Mutations in a nanobody modeled against an Actinomycetes cupin

The surface covered by the nanobody (VHH) consisted of short strands and adjoining loops of a cupin from Actinomycetes. The strands presented small and nonpolar side chains next to an arginine, while the loops contributed a proline and several acidic residues. All structures were computed, so every effect on binding described here is a prediction and not a measurement.

Target sequence, possibly one domain of the protein: MTDSDAHDDGVILDDLLREAAADAAGALWRLTGDDRQLDANVVRLRPDATVAEHVEPDLDVLVVGLSGEGALRCAGTLHDLRPGVLRLLPRGAARGVSAGPDGVVYLTVHRRRPGLAIRPRP

Starting nanobody sequence: EVQLQASGGGLVQAGGSLRLSCAASRSLTDFTLMGWYRQAPGKQRELVASITLFDSTKYPDSVKGRFAISRDNAENTVYLQMNSLKPEDTAVYYCNTRDFRLRDFWGQGTQVTVSS

This is the structural model for those sequences.
Amino acid sequence: MTDSDAHDDGVILDDLLREAAADAAGALWRLTGDDRQLDANVVRLRPDATVAEHVEPDLDVLVVGLSGEGALRCAGTLHDLRPGVLRLLPRGAARGVSAGPDGVVYLTVHRRRPGLAIRPRP
Amino acid sequence: EVQLQASGGGLVQAGGSLRLSCAASRSLTDFTLMGWYRQAPGKQRELVASITLFDSTKYPDSVKGRFAISRDNAENTVYLQMNSLKPEDTAVYYCNTRDFRLRDFWGQGTQVTVSS
């Protein structure tokens, strides 16, 4: 294990975006660390891509626009998603994202999800 | 079922101006992106101007500084102001809107002809 692996809990956004492949999508960066209390992701949507509307029942999610532009739907309302937008998506609200023609990059932050659990079937 | 009605094309001398209008049958707030495209004979359709629901605009270099897109939500109309027209701007101009689910709606074209 190298020191960089053990302590990699940050990223320089401009470097991340410059180094990403032109068609890279999804989580470009994830917060790591065995003792972390938060999950965070830098997410890129390709031009004209969507995140289908869905519900997160357990977690409030903070969304921060970082690059490009898109639209964020939350509980039926459309909001801008671009650099400088900060918005809380409350648990239980339906949410989705539509990227604009140049794509969009945003950060999500929420409390750490419980680990994978094998539930006894009810 | 979105209907878009484009108008305002015509014949104009080089250096002149035209204003295109695109009236929508629905509120413009139903769309996340609205735009104008053009197609000259034998060429592919190309973006000329776009505007988001949040008023962010984009233009290709070929028209930047000469064309301006705007919208009027009360009249459900998107506009393209074209100034300093050149013969190279001759084309059929189409308006387009796109909703949150990325479905595209197109108007019929309006011819713009710029004489030298």

Residues were numbered sequentially along each chain, not by an antibody scheme. In the starting model, the binder's CDR3 laid F100 across the target strands, with R98 and L102 reaching the loop around target D48. CDR2 met the target through T52, L53, F54, S56 and K58, and CDR1 through T32 and L33. Each round mutated the current lead, initially this starting design, and was compared with it.

Round 1 introduced T52->V in CDR2, and predicted affinity decreased sharply. The threonine had formed a hydrogen bond with target E69, whereas the variant could not be placed reliably on the target. Valine has a similar shape but carries a methyl in place of the hydroxyl, and a nonpolar group may have been unwelcome beside the carboxylate. The mutation was dropped.

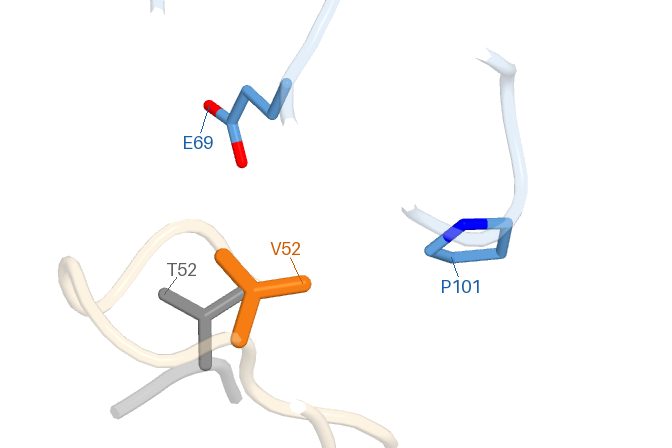
T52->V near target E69 and P101, with the old side chain in gray, the new one in orange and target residues in blue. The close-ups each come from a single predicted structure, whose polar contacts are dashed; the text goes by what most predictions agree on, which may be fewer bonds.

In round 2, K58->R in CDR2 left predicted affinity essentially unchanged. Both side chains formed a salt bridge with target D102, suggesting that either positive group could serve this acidic loop. The starting design remained the current lead.

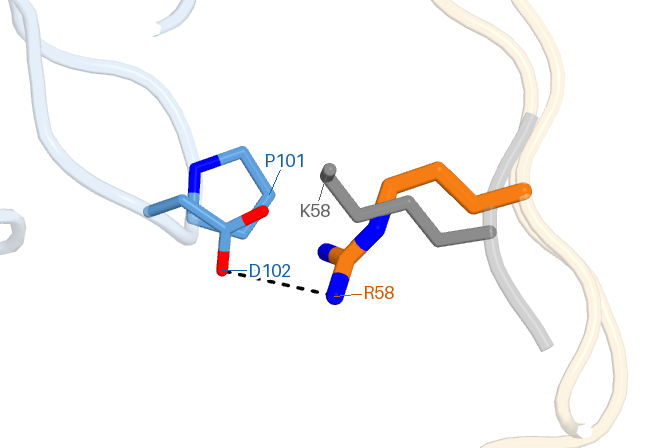
K58->R beside target P101 and D102.

Round 3 made F100->Y in CDR3, which caused a large decrease in predicted affinity. The phenylalanine had rested against target A71, R73, L78, G96, V97 and S98, with a backbone hydrogen bond to S98. Adding just a hydroxyl left the model without a dependable binding arrangement. The ring probably occupied a close-fitting patch with little room or no partner for a polar tip. Phenylalanine was retained.

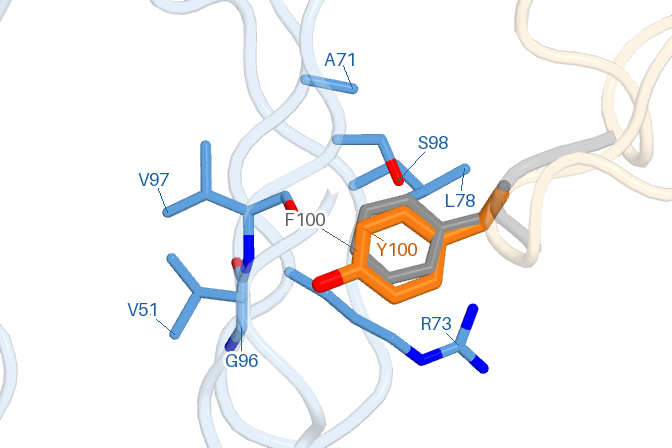
F100->Y among target A71, R73, L78, V97 and S98.

Round 4 combined T52->S + F54->V + F100->L + L102->T. Predicted affinity decreased steeply, and the variant was discarded. Binder F54 had lain against target L78, H79 and D80, and binder L102 against target D48, A49 and T50. Exchanging both aromatic rings for smaller side chains plausibly removed much of the contact surface, but the new complex was too uncertain to apportion the loss.

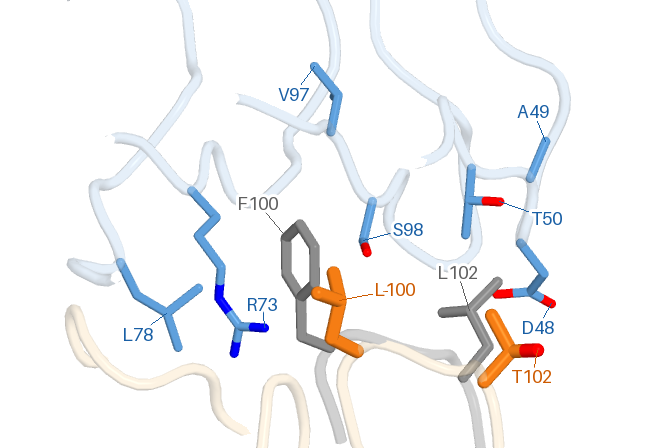
F100->L and L102->T overlaid on the earlier design's pose, near target D48, T50, L78 and S98.

With T52->S + K58->R + L102->Q in round 5, predicted affinity increased. Where the leucine had only leaned on the target loop, binder Q102 hydrogen-bonded to the backbone of target D48 and A99 while staying against D48 and T50. An amide is well suited to exposed backbone groups of this kind. Binder R58 kept the salt bridge to target D102 and also touched target P101. Binder S52 made no lasting contact, so the threonine's bond to target E69 was dispensable in this combination. Since K58->R alone had been neutral, the glutamine was a plausible source of the gain, although it was not isolated. All three mutations entered the current lead.

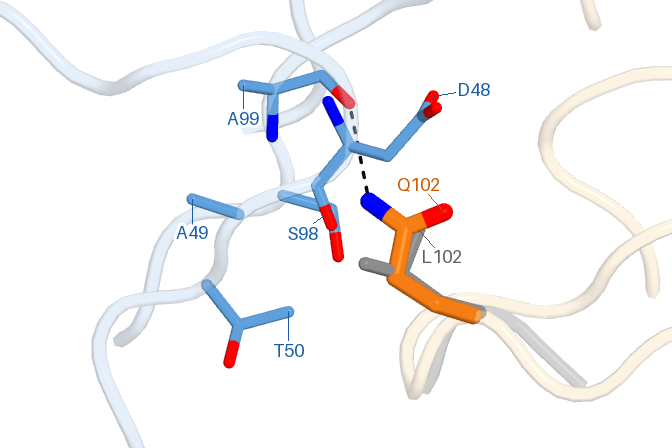
L102->Q beside target D48, A49, T50, S98 and A99.

Round 6 tested L33->D + F54->Y + S56->G + F100->Y and gave a large decrease in predicted affinity. In the current lead, binder L33 touched target P101, S56 hydrogen-bonded to target E69, and F54 contacted target A71 and L78 through D80, with a backbone hydrogen bond to R82. No credible complex emerged for the variant, which was rejected. F100->Y had been damaging alone and could have accounted for the result, though an aspartate near the acidic loops may have added to it.

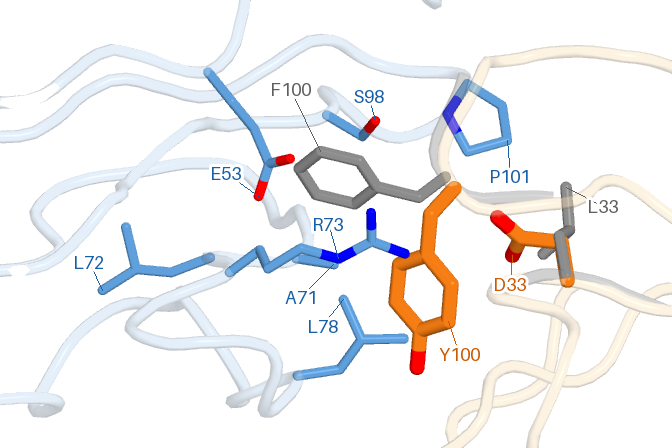
F100->Y and L33->D overlaid on the earlier design's pose, with target A71, R73, L78 and P101.

After F54->Y + S56->T + R98->L + F100->L in round 7, predicted affinity decreased markedly. The variant's position on the target was unresolved. Leucine could not reproduce the salt bridge from binder R98 to target D48, both phenylalanines were altered, and the serine facing target E69 gained a methyl group. These effects could not be separated, and the current lead stood.

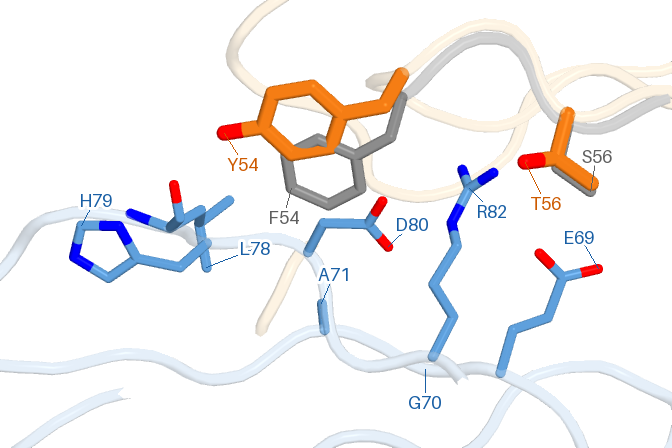
F54->Y and S56->T overlaid on the earlier design's pose, near target E69, L78, D80 and R82.

Round 8 brought T32->D + L53->W + F54->E + F100->I, for which predicted affinity decreased greatly. Binder T32 had touched target A71, and binder L53 target L78. The set put acids beside A71 and near target D80, enlarged the side chain on L78 and removed the ring at binder position 100. Any of these might have disturbed the fit, but no trustworthy structure was obtained. None was kept.

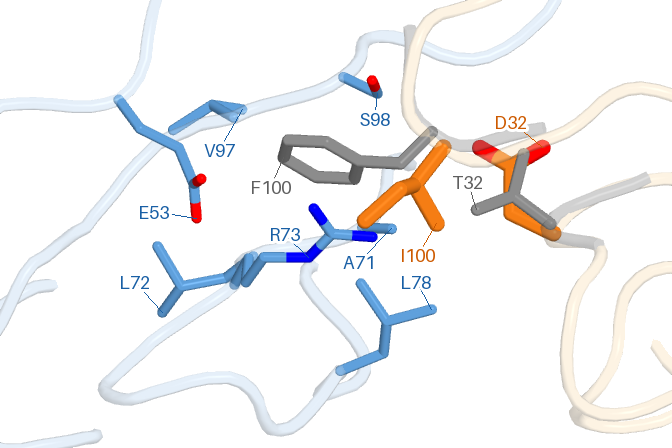
F100->I and T32->D overlaid on the earlier design's pose, with target A71, R73, L78 and V97.

In round 9, L33->Y + L53->Y + S56->R + R101->D increased predicted affinity. Binder Y33 retained the leucine's contact with target P101, extended it to G100 and E69, and hydrogen-bonded to E69. Binder R56 replaced the serine's hydrogen bond with salt bridges to target E69 and D80, although it also lay against the like-charged target R82. Binder Y53 stayed on target L78, and binder D101 grazed target R73 where the arginine had made no persistent contact. Binder Q102 also gained a hydrogen bond to the backbone of target A49. Better pairing with the acidic side chains was a reasonable explanation, but no single mutation could be credited. The variant became the current lead.

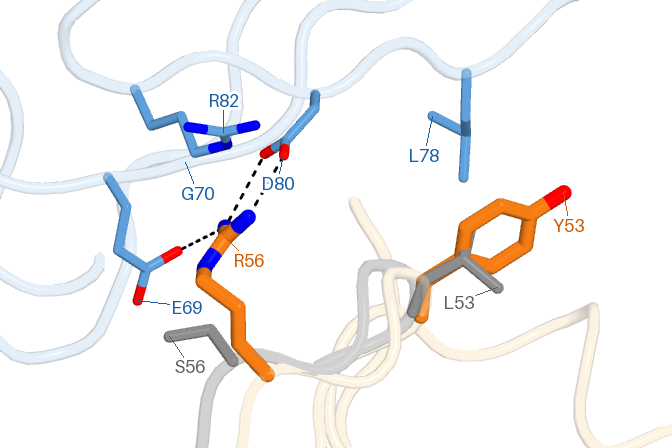
S56->R and L53->Y beside target E69, L78, D80 and R82.

Round 10 applied R56->M + R58->L + R98->K + F100->K, and a steep decrease in predicted affinity followed. Methionine and leucine could not sustain the salt bridges to target E69, D80 and D102. Lysine preserved the charge that had faced target D48, but at binder position 100 it brought a charge to a largely nonpolar patch bordered by target R73. The modeling settled on no clear complex, and the set was abandoned.

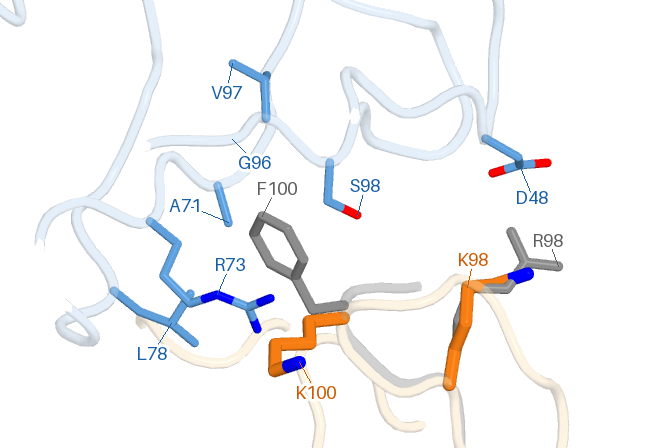
F100->K and R98->K overlaid on the earlier design's pose, near target D48, A71, R73 and L78.

For Y53->L + F54->R + D99->E in round 11, predicted affinity decreased substantially. Binder R54 touched target D80 but lost the phenylalanine's contacts with A71, L78 and H79, and it brought another positive charge close to target R82. Binder R56 ceased to rest against R82. Binder L53 still met target L78, and binder position 99 remained without a stable contact. Loss of the ring, together with repulsion, was thus the likeliest cause. The current lead was unchanged.

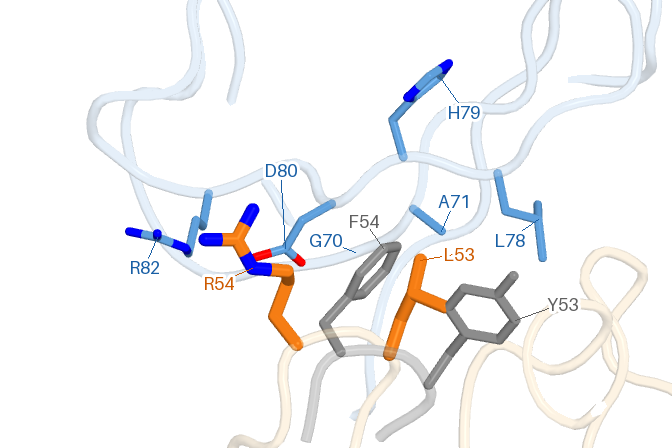
F54->R and Y53->L with target A71, L78, H79, D80 and R82.

Round 12 introduced Y53->L + R58->K + Q102->G + R103->Q, and predicted affinity decreased, though less severely. The glutamine at binder position 102 had hydrogen-bonded to the backbone of target D48, A49 and A99, and to S98, whereas glycine only brushed T50. Binder K58 held the salt bridge to target D102 but lost P101, L53 still touched target L78, and position 103 engaged the target with neither side chain. Binder F100 gained contact with target L72, while F54 lost A71. The missing hydrogen bonds offered the simplest explanation, and the variant was set aside.

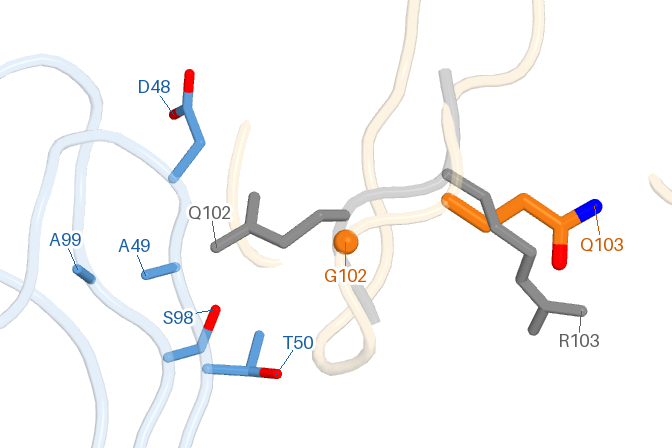
Q102->G and R103->Q with target D48, A49, T50, S98 and A99.

The set in round 13, Y33->F + F54->V + R58->L + F100->L, produced a large decrease in predicted affinity. It removed the hydroxyl that bonded to target E69, the charge that paired with target D102, and both rings lying on the strands. With no reliable model of the complex, the individual costs were unknown. The mutations were not carried forward.

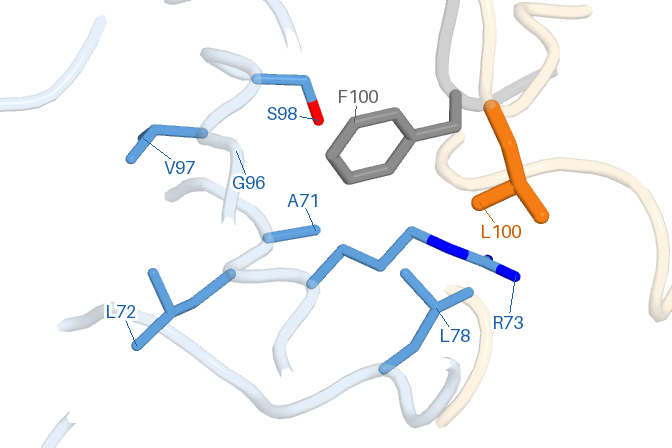
F100->L among target A71, R73, L78, V97 and S98.

In round 14, Y33->L + R56->S + F100->W + D101->R sharply decreased predicted affinity. Three of these restored starting residues, giving up side chains that had bonded to target E69 and D80 or approached target R73. Those residues had been compatible with a modeled complex before, so the failure to find one here suggested that tryptophan fitted poorly in the phenylalanine's place. The current lead was kept.

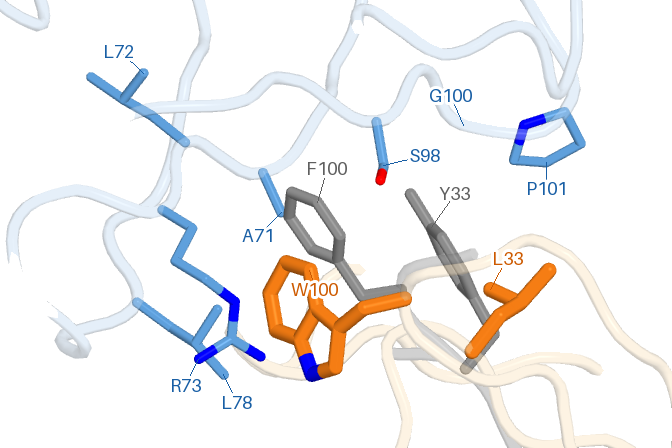
F100->W and Y33->L near target A71, R73, L78, G100 and P101.

Round 15 combined F54->L + R58->I + R98->G, and predicted affinity decreased heavily. The binding arrangement became uncertain even though binder F100 was intact, implying that this ring was not sufficient by itself. Loss of the salt bridges to target D102 and D48, or of the aromatic surface against target A71 and L78 through D80, could have been responsible. The variant was rejected.

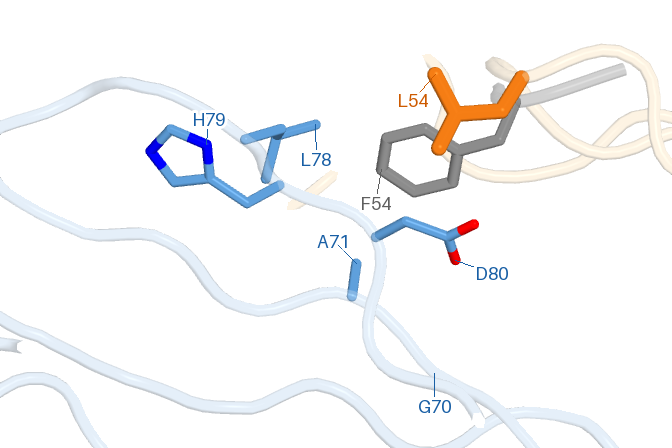
F54->L overlaid on the earlier design's pose, beside target A71, L78, H79 and D80.

Round 16 made Y33->R in CDR1, and predicted affinity increased. The arginine gave up the tyrosine's contacts with target E69 and G100, kept target P101, and formed a salt bridge with target D48. Binder R56 no longer rested against target R82, although their charges stayed close. As the sole mutation, Y33->R accounted for the gain, probably because its long side chain could lie along the proline and still deliver a positive charge to the acid. It was adopted.

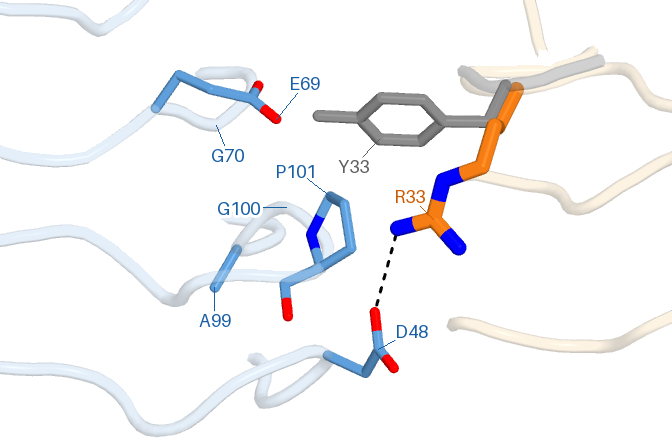
Y33->R with target D48, E69, G100 and P101.

This variant was the best design overall, with a confidently modeled interface and a large increase in predicted affinity over the start. It differed from the starting nanobody by L33->R + T52->S + L53->Y + S56->R + K58->R + R101->D + L102->Q.

Final nanobody sequence: EVQLQASGGGLVQAGGSLRLSCAASRSLTDFTRMGWYRQAPGKQRELVASISYFDRTRYPDSVKGRFAISRDNAENTVYLQMNSLKPEDTAVYYCNTRDFDQRDFWGQGTQVTVSS

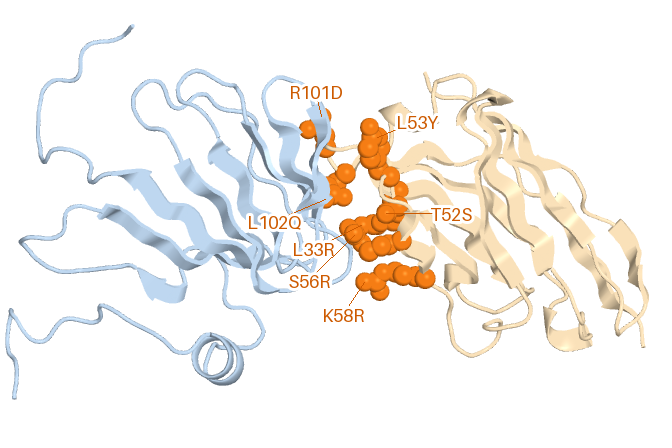
The final complex, with the target in pale blue, the binder in pale orange and the side chains that differ from the start as orange spheres.

Taken together, the predictions favored an aromatic center on the target strands, surrounded by positive and polar side chains. Binder F100 covered the patch around target A71, R73, L78 and V97, while binder F54 and Y53 lay around L78. Every variant replacing either phenylalanine suffered a large decrease in predicted affinity, although only F100->Y was tested alone. Around this center, the models favored arginine at binder position 33 for target D48 and P101, and positive side chains at 98 for D48, at 56 for E69 and D80, and at 58 for D102, where lysine did about as well as arginine when compared directly. At binder position 102 they favored glutamine, able to hydrogen-bond to the target's loop backbone. They argued against valine at binder position 52, a hydroxyl on the ring at 100 and, on the weaker evidence of combined mutations, against neutralizing the arginines, removing the side chain at 102, or placing a charge at 54, beside target D80 and R82.